Student: The target is 2'-5' RNA ligase from Actinomycetes: MQPFEFKRADTSWPEGETLLHVYALCDLASHPALAALVRGARAALRDFPLSHVEDRWLHITIDQITDQVASAIGQDERDQLADALTEHLRDTDPFDLTVGSLLSSRFGVIADLHPDEPLIRLHEAVRATIRDVRGEAAVRYPWGVQHLTISYATQEADSDEAQRLLHRVRPGHAPLRVDAVHLVDVTADSTAKTITWAHLAAIPLGTPD

The starting minibinder is: MSEAEELLRRYDIEDPEEIEYQKRLMKEYGGMDPDDVTNEKLERFARNVKATGDLEAAIEARRILRYYQLQDGLFDFHQ

Here is the predicted structure of the unmutated complex.
Amino acid sequence: MQPFEFKRADTSWPEGETLLHVYALCDLASHPALAALVRGARAALRDFPLSHVEDRWLHITIDQITDQVASAIGQDERDQLADALTEHLRDTDPFDLTVGSLLSSRFGVIADLHPDEPLIRLHEAVRATIRDVRGEAAVRYPWGVQHLTISYATQEADSDEAQRLLHRVRPGHAPLRVDAVHLVDVTADSTAKTITWAHLAAIPLGTPD
Amino acid sequence: MSEAEELLRRYDIEDPEEIEYQKRLMKEYGGMDPDDVTNEKLERFARNVKATGDLEAAIEARRILRYYQLQDGLFDFHQ
């Protein structure tokens, strides 16, 4: 492992700035197997140089707005984004994920997500909405692998040893219901290796017909 | 030791029967000879195992693929 670096697309996170992201969130109170998986990973790697993501800051990134910092995106456009996401995501049904396996990455610890197809569709729907509201420049970068970050690396560490310990964590995978996305104003702390946010809007998937 | 065997042992898959089983799956579903491990063949392997409908096998195949990709720097994860 190498120390994690927060980014805006392919560049460093702008110093002193926040960014707008769209997340799926993890309610560990209603997902006790996922809570056990996450806590098992933290316990297994307690002696590793990791910043463990606190329960309230666990997130799955669905998309990011990368053409401007959050302070340059006014309240009227933030409201327009939330409304457009609500309208567009009425056609996207809630779905279940399997979270796992746990993986040591080059820059920390993640959980993989299954199946891909509903996550890809959700990402595409969110990206199309951002493009419609802000334009192509907001979403010009290629989207990466969907994941749940468990921990960010703070120093160099042995990824193979971490993987051996993670392989023994039980449960090794857990269910998660995705029934909403959230527009958030994200703060990155490059020293502490943390992500936190101000919550802007909850956008339910589907319609409550 | 073959490339396939080395990859599996890095994953703490040390049982000889499990290693031989995974090597057979990698060849069958990925077209992967033991000394010719590539990202394209591992992606094919994971995709074709997933297509069988066996969720546990699909999770394991994806774990092998992702560990290979993450250690070789083929993917960067965003926060």

Tutor: Every structure and binding outcome here is computed rather than measured.

Student: How would the binder substitutions R63→I and H78→L change the interaction?

Tutor: They are predicted to weaken it greatly. Binder R63 hydrogen-bonds to target H167, and the H78 backbone to target H147. The candidate cannot be placed reliably, so its contacts offer no explanation.

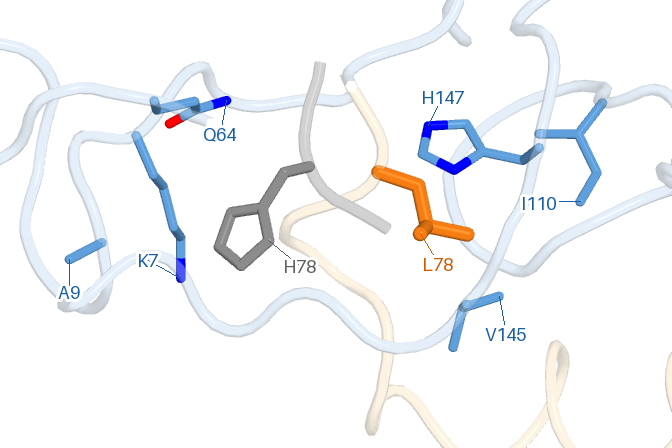
H78→L near target I110 and H147, with the old side chain gray, the new orange and target residues blue. These views use one predicted model apiece and draw its polar contacts as dashes; some don't hold up in repeat predictions, and the text doesn't count them.

Student: Do R66→V and H78→F raise affinity?

Tutor: No, predicted affinity falls sharply. Valine keeps target L103 but loses V145. Phenylalanine meets target F4, S105 and I110, but the backbone bond to H147 disappears. Either loss could matter.

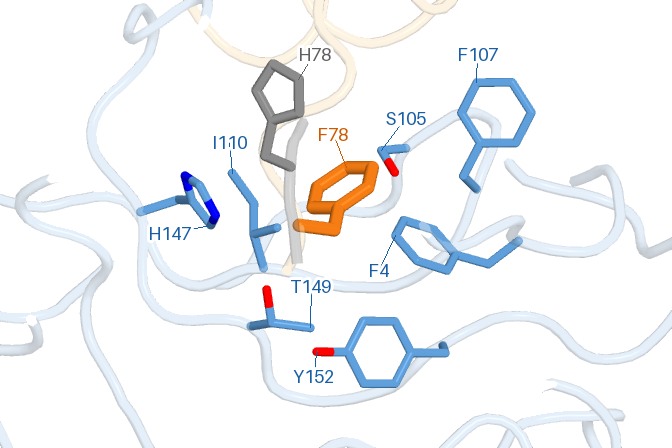
H78→F near target F4, S105, I110 and H147.

Student: With I59→L and L70→F, does the binder hold on more firmly?

Tutor: Far less firmly, in the prediction. In the binder's fourth helix, I59 rests against target H114 and H173, and L70 against target L103 and S105. No dependable arrangement emerges to show what replaces this packing.

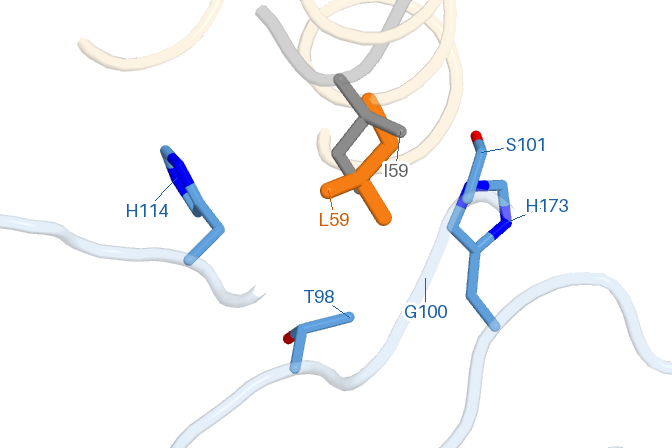
I59→L near target S101, H114 and H173.

Student: How would a candidate carrying R66→Q and D76→Q fare?

Tutor: It is expected to fare far worse. Both charges go, from an arginine touching target L103 and V145 and an aspartate touching target F107. The new contacts are uncertain.

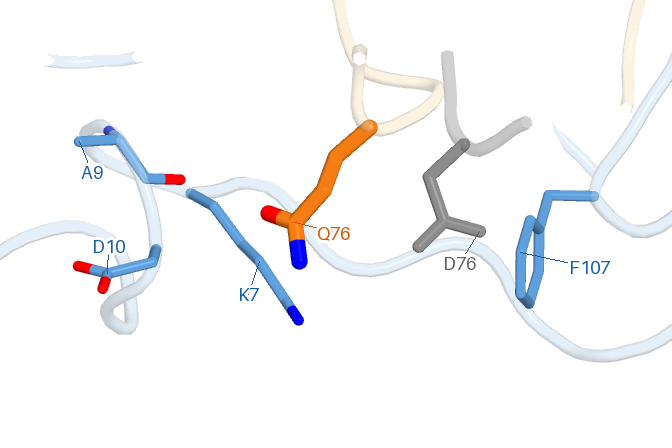
D76→Q near target K7 and F107.

Student: What would F75→V and F77→A do to the interaction?

Tutor: They strengthen it in the prediction, and this candidate becomes the baseline. In the binder's tail, valine still meets target V145, and alanine target I110 and H147, so the rings seem dispensable. Binder Y67 also gains contacts with target S104 and S159.

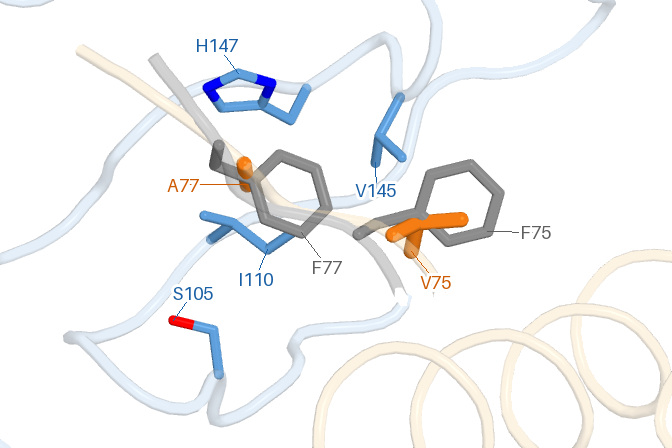
F75→V and F77→A near target I110, V145 and H147.

Student: Is there an affinity gain from R62→Y with Y67→M?

Tutor: No, a large predicted loss. Binder R62 forms salt bridges with target D112 and D116, which tyrosine cannot make, and methionine lacks the hydroxyl for bonding to target D160. These are plausible causes, but the candidate's placement is unresolved.

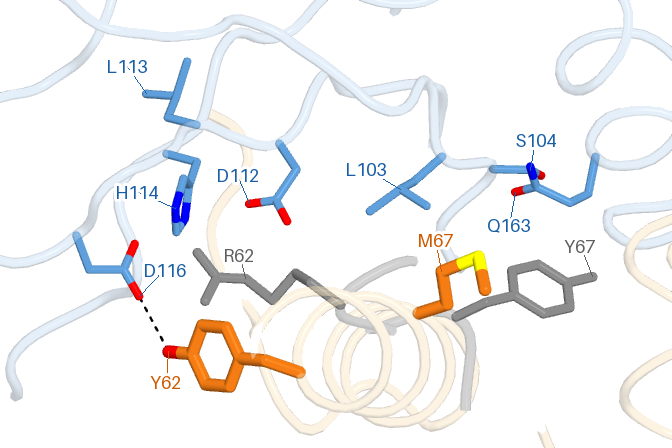
R62→Y and Y67→M near target D112, D116 and Q163.

Student: Would L70→T and A77→W tighten the hold?

Tutor: No, the modelled hold loosens. Threonine bonds to the backbone of target R106 but gives up leucine's hydrophobic packing against L103 and I110. Tryptophan adds target V145, without rescuing the pair.

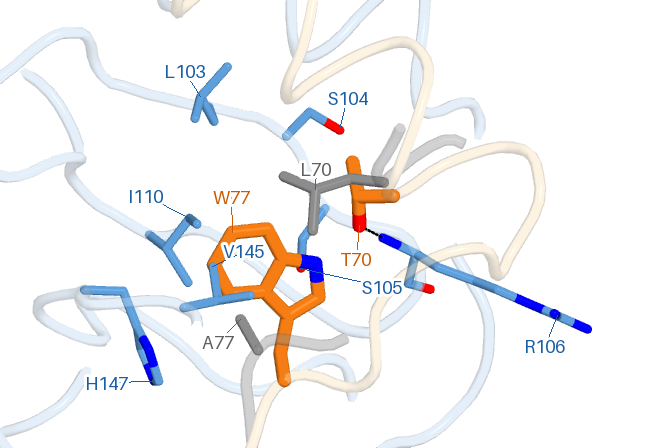
L70→T and A77→W near target L103, R106, I110 and V145.

Student: How does R62→K with D76→K compare with the baseline?

Tutor: Far worse, by prediction, with no trustworthy structure. Lysine may not reproduce arginine's simultaneous bonds to target D112, D116 and the L113 backbone. Binder D76 only grazes the target here, though reversing its charge could also matter.

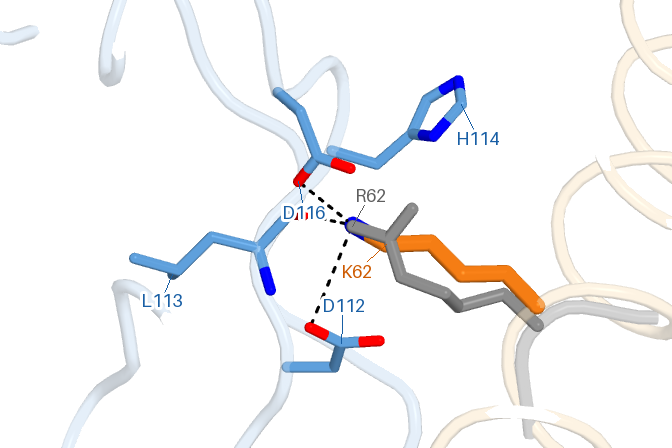
R62→K near target D112, L113 and D116.

Student: How would Y67→N and Q79→V affect binding?

Tutor: Computed binding weakens greatly, and the binder shifts. Asparagine loses the bonds to target S159 and D160, reaching R106 instead. At the binder's tip, valine loses the target's aromatic cluster of F4, F6, W13 and Y152, along with the K7 backbone bond.

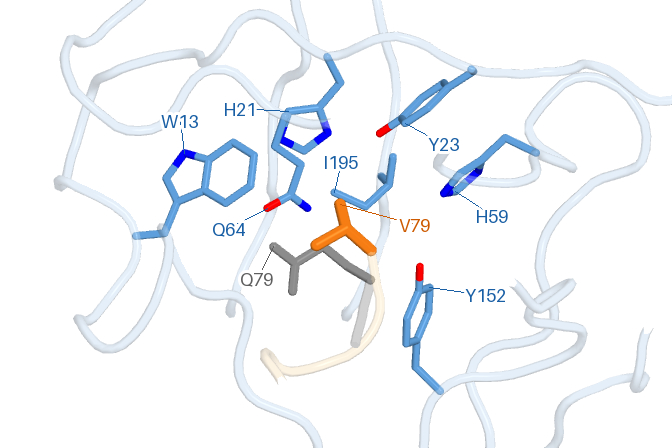
Q79→V near target W13, H21, Y152 and I195.

Student: Does affinity improve with I59→L and R63→V?

Tutor: No, it is predicted to drop steeply. Leucine keeps target H114 and H173 but loses S101, while valine trades target H167 for L103. Binder E56 also stops packing against target H173. Neither substitution can be blamed alone.

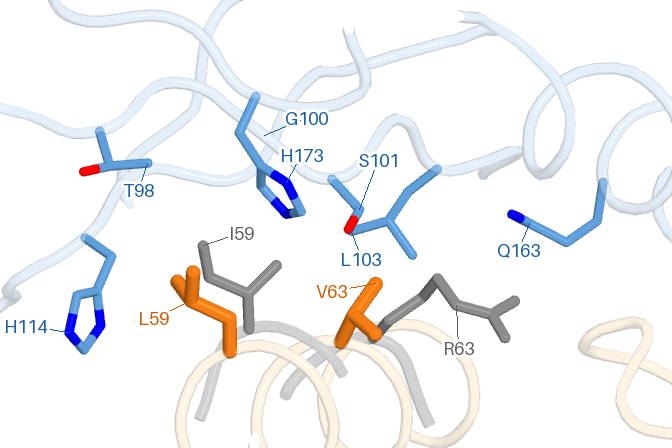
I59→L and R63→V near target S101, L103, H114 and H173.

Student: Is the grip firmer with D12→E and E60→L?

Tutor: No, the predicted grip is much weaker. Glutamate adds a salt bridge to target R164 but leaves H167, and leucine finds no steady partner where E60 brushes target H167. Binder E56 loses target H173, which may contribute.

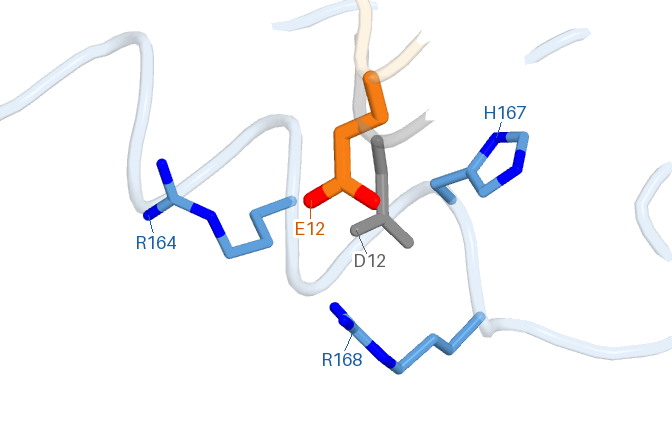
D12→E near target R164, H167 and R168.

Student: Were the binder to carry D12→G and D76→E, how would it fare?

Tutor: Better, in the prediction, and both join the baseline. Glycine gives up the loop's salt bridge to target R168, while the tail's glutamate gains one to target K7. Its extra length plausibly brings the charge within reach.

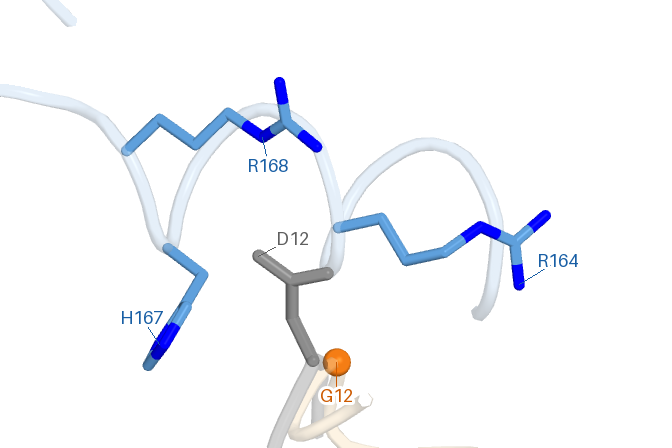
D12→G near target R164, H167 and R168.

Student: How would R63→W and L70→S alter the interaction?

Tutor: They are expected to weaken it severely. Tryptophan lies against target G100 and S101, losing arginine's bond to H167. Serine, like threonine earlier, loses target L103 and I110, suggesting that this patch prefers a hydrophobic partner.

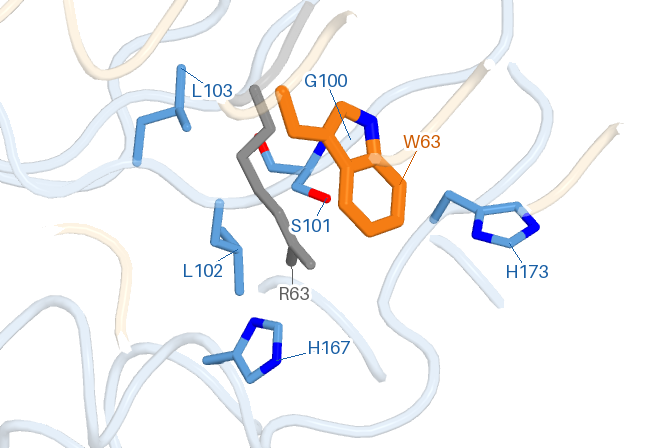
R63→W near target G100, S101 and H167.

Student: Are R10→N and Q79→L a gain for affinity?

Tutor: No, computed affinity is far lower. Asparagine swaps the first helix's salt bridge to target D160 for a hydrogen bond to R164. Leucine keeps much of the aromatic packing but, like valine, cannot hydrogen-bond through its side chain to the backbone of target K7.

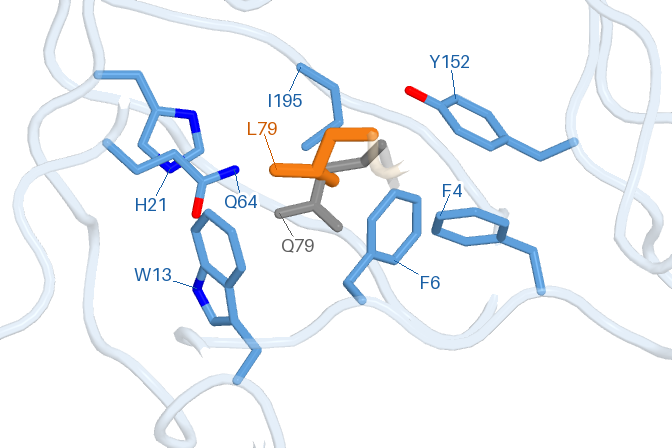
Q79→L near target F4, F6, W13 and Y152.

Student: Would the binder hold more firmly with I13→Q and R63→G?

Tutor: Yes, by prediction, and both enter the baseline. Position 13 skims target H167 either way, and glycine surrenders arginine's bond to it. However, binder Y11 gains hydrogen bonds to target S101 and Q163, and binder G12 to target H167. Removing the side chain may let that segment settle closer, as isoleucine, valine and tryptophan would not, though Q13 may contribute too.

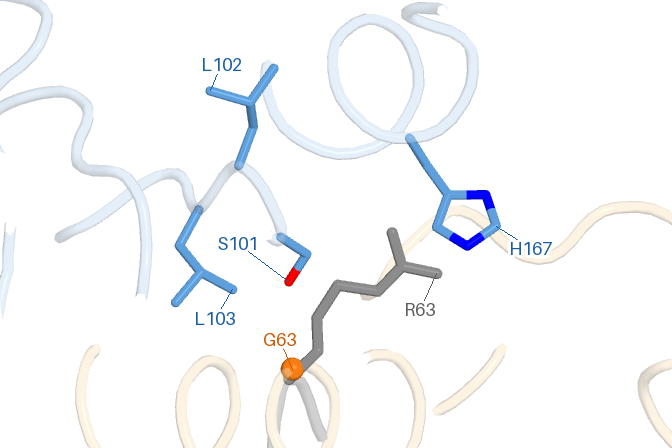
R63→G near target S101, L103 and H167.

Student: How do Y67→K and G73→Y fare against this baseline?

Tutor: They are predicted to do worse. Lysine bonds to target S104 and Q163 but loses S159 and D160. The new loop tyrosine leans on target R106, which glycine hardly reaches, yet this apparently does not compensate.

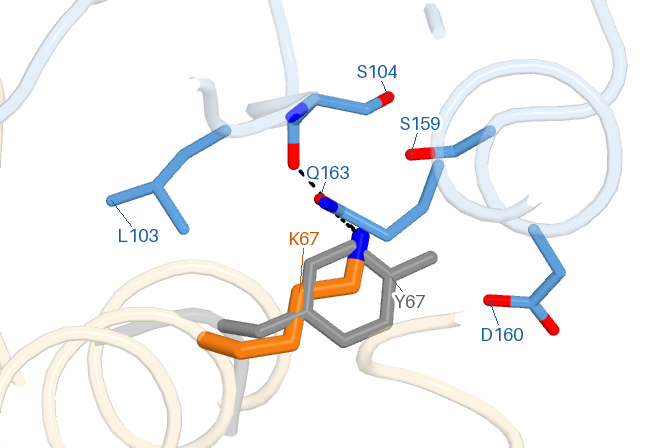
Y67→K near target S104, D160 and Q163.

Student: What happens to the interaction with I59→R and Y67→R?

Tutor: The modelled interaction weakens. Binder R59 keeps target H173 but loses S101 and H114. Binder R67 forms a salt bridge with target D160, but binder K50 loses its own with target E117. A new charge pair seems no guarantee of improvement.

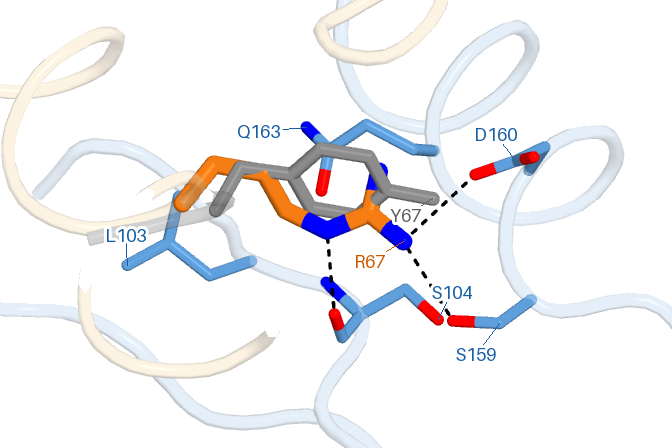
Y67→R near target S159, D160 and Q163.

Student: Do Y11→F and Y67→F increase affinity?

Tutor: No, predicted affinity is about the same, so the baseline stays. Hydrogen bonds to target S101, S159 and D160 vanish, while both rings still touch Q163. The rings may matter more than their hydroxyls.

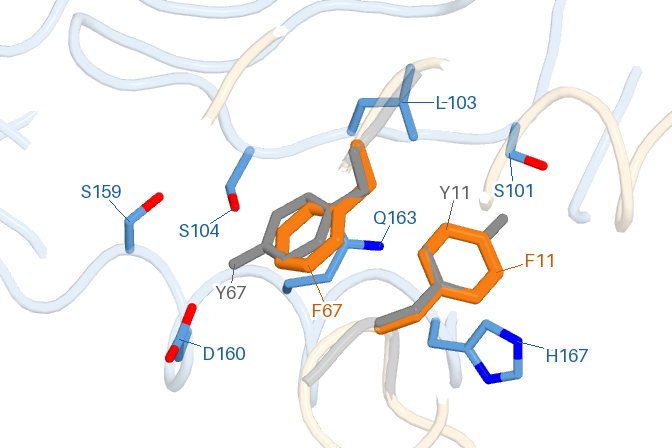
Y11→F and Y67→F near target S101, D160 and Q163.

Student: Which candidate is best overall?

Tutor: The one carrying D12→G, I13→Q, R63→G, F75→V, D76→E and F77→A. Its interface is confidently modelled, and it is predicted to bind far better than the start: MSEAEELLRRYGQEDPEEIEYQKRLMKEYGGMDPDDVTNEKLERFARNVKATGDLEAAIEARGILRYYQLQDGLVEAHQ

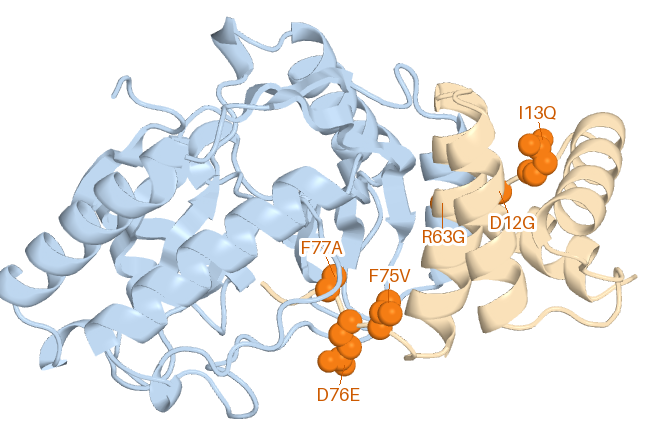
The final complex, with the target pale blue, the binder pale orange and side chains that differ from the start as orange spheres.

Student: What does this target want from a binder?

Tutor: Along the fourth helix, the predictions favor isoleucine at 59 against target H114 and H173, arginine at 62 for target D112 and D116, and arginine at 66 beside target L103. They also favor an aromatic ring at 67 against target Q163, and leucine at 70 on target L103 and I110. On the first helix, binder R10 pairs with target D160, and a ring at 11 rests on target Q163 and H167.

In the tail, they favor small hydrophobic residues at 75 and 77, glutamate at 76, histidine at 78, and glutamine at 79, which combines packing in the aromatic cluster with a hydrogen bond. Glycine suits 12 and 63.

They disfavor hydrophobic bulk at 63, nonaromatic residues at 67, small polar ones at 70 and aliphatic ones at 79. Because the substitutions come in pairs, each preference for a single position remains an inference.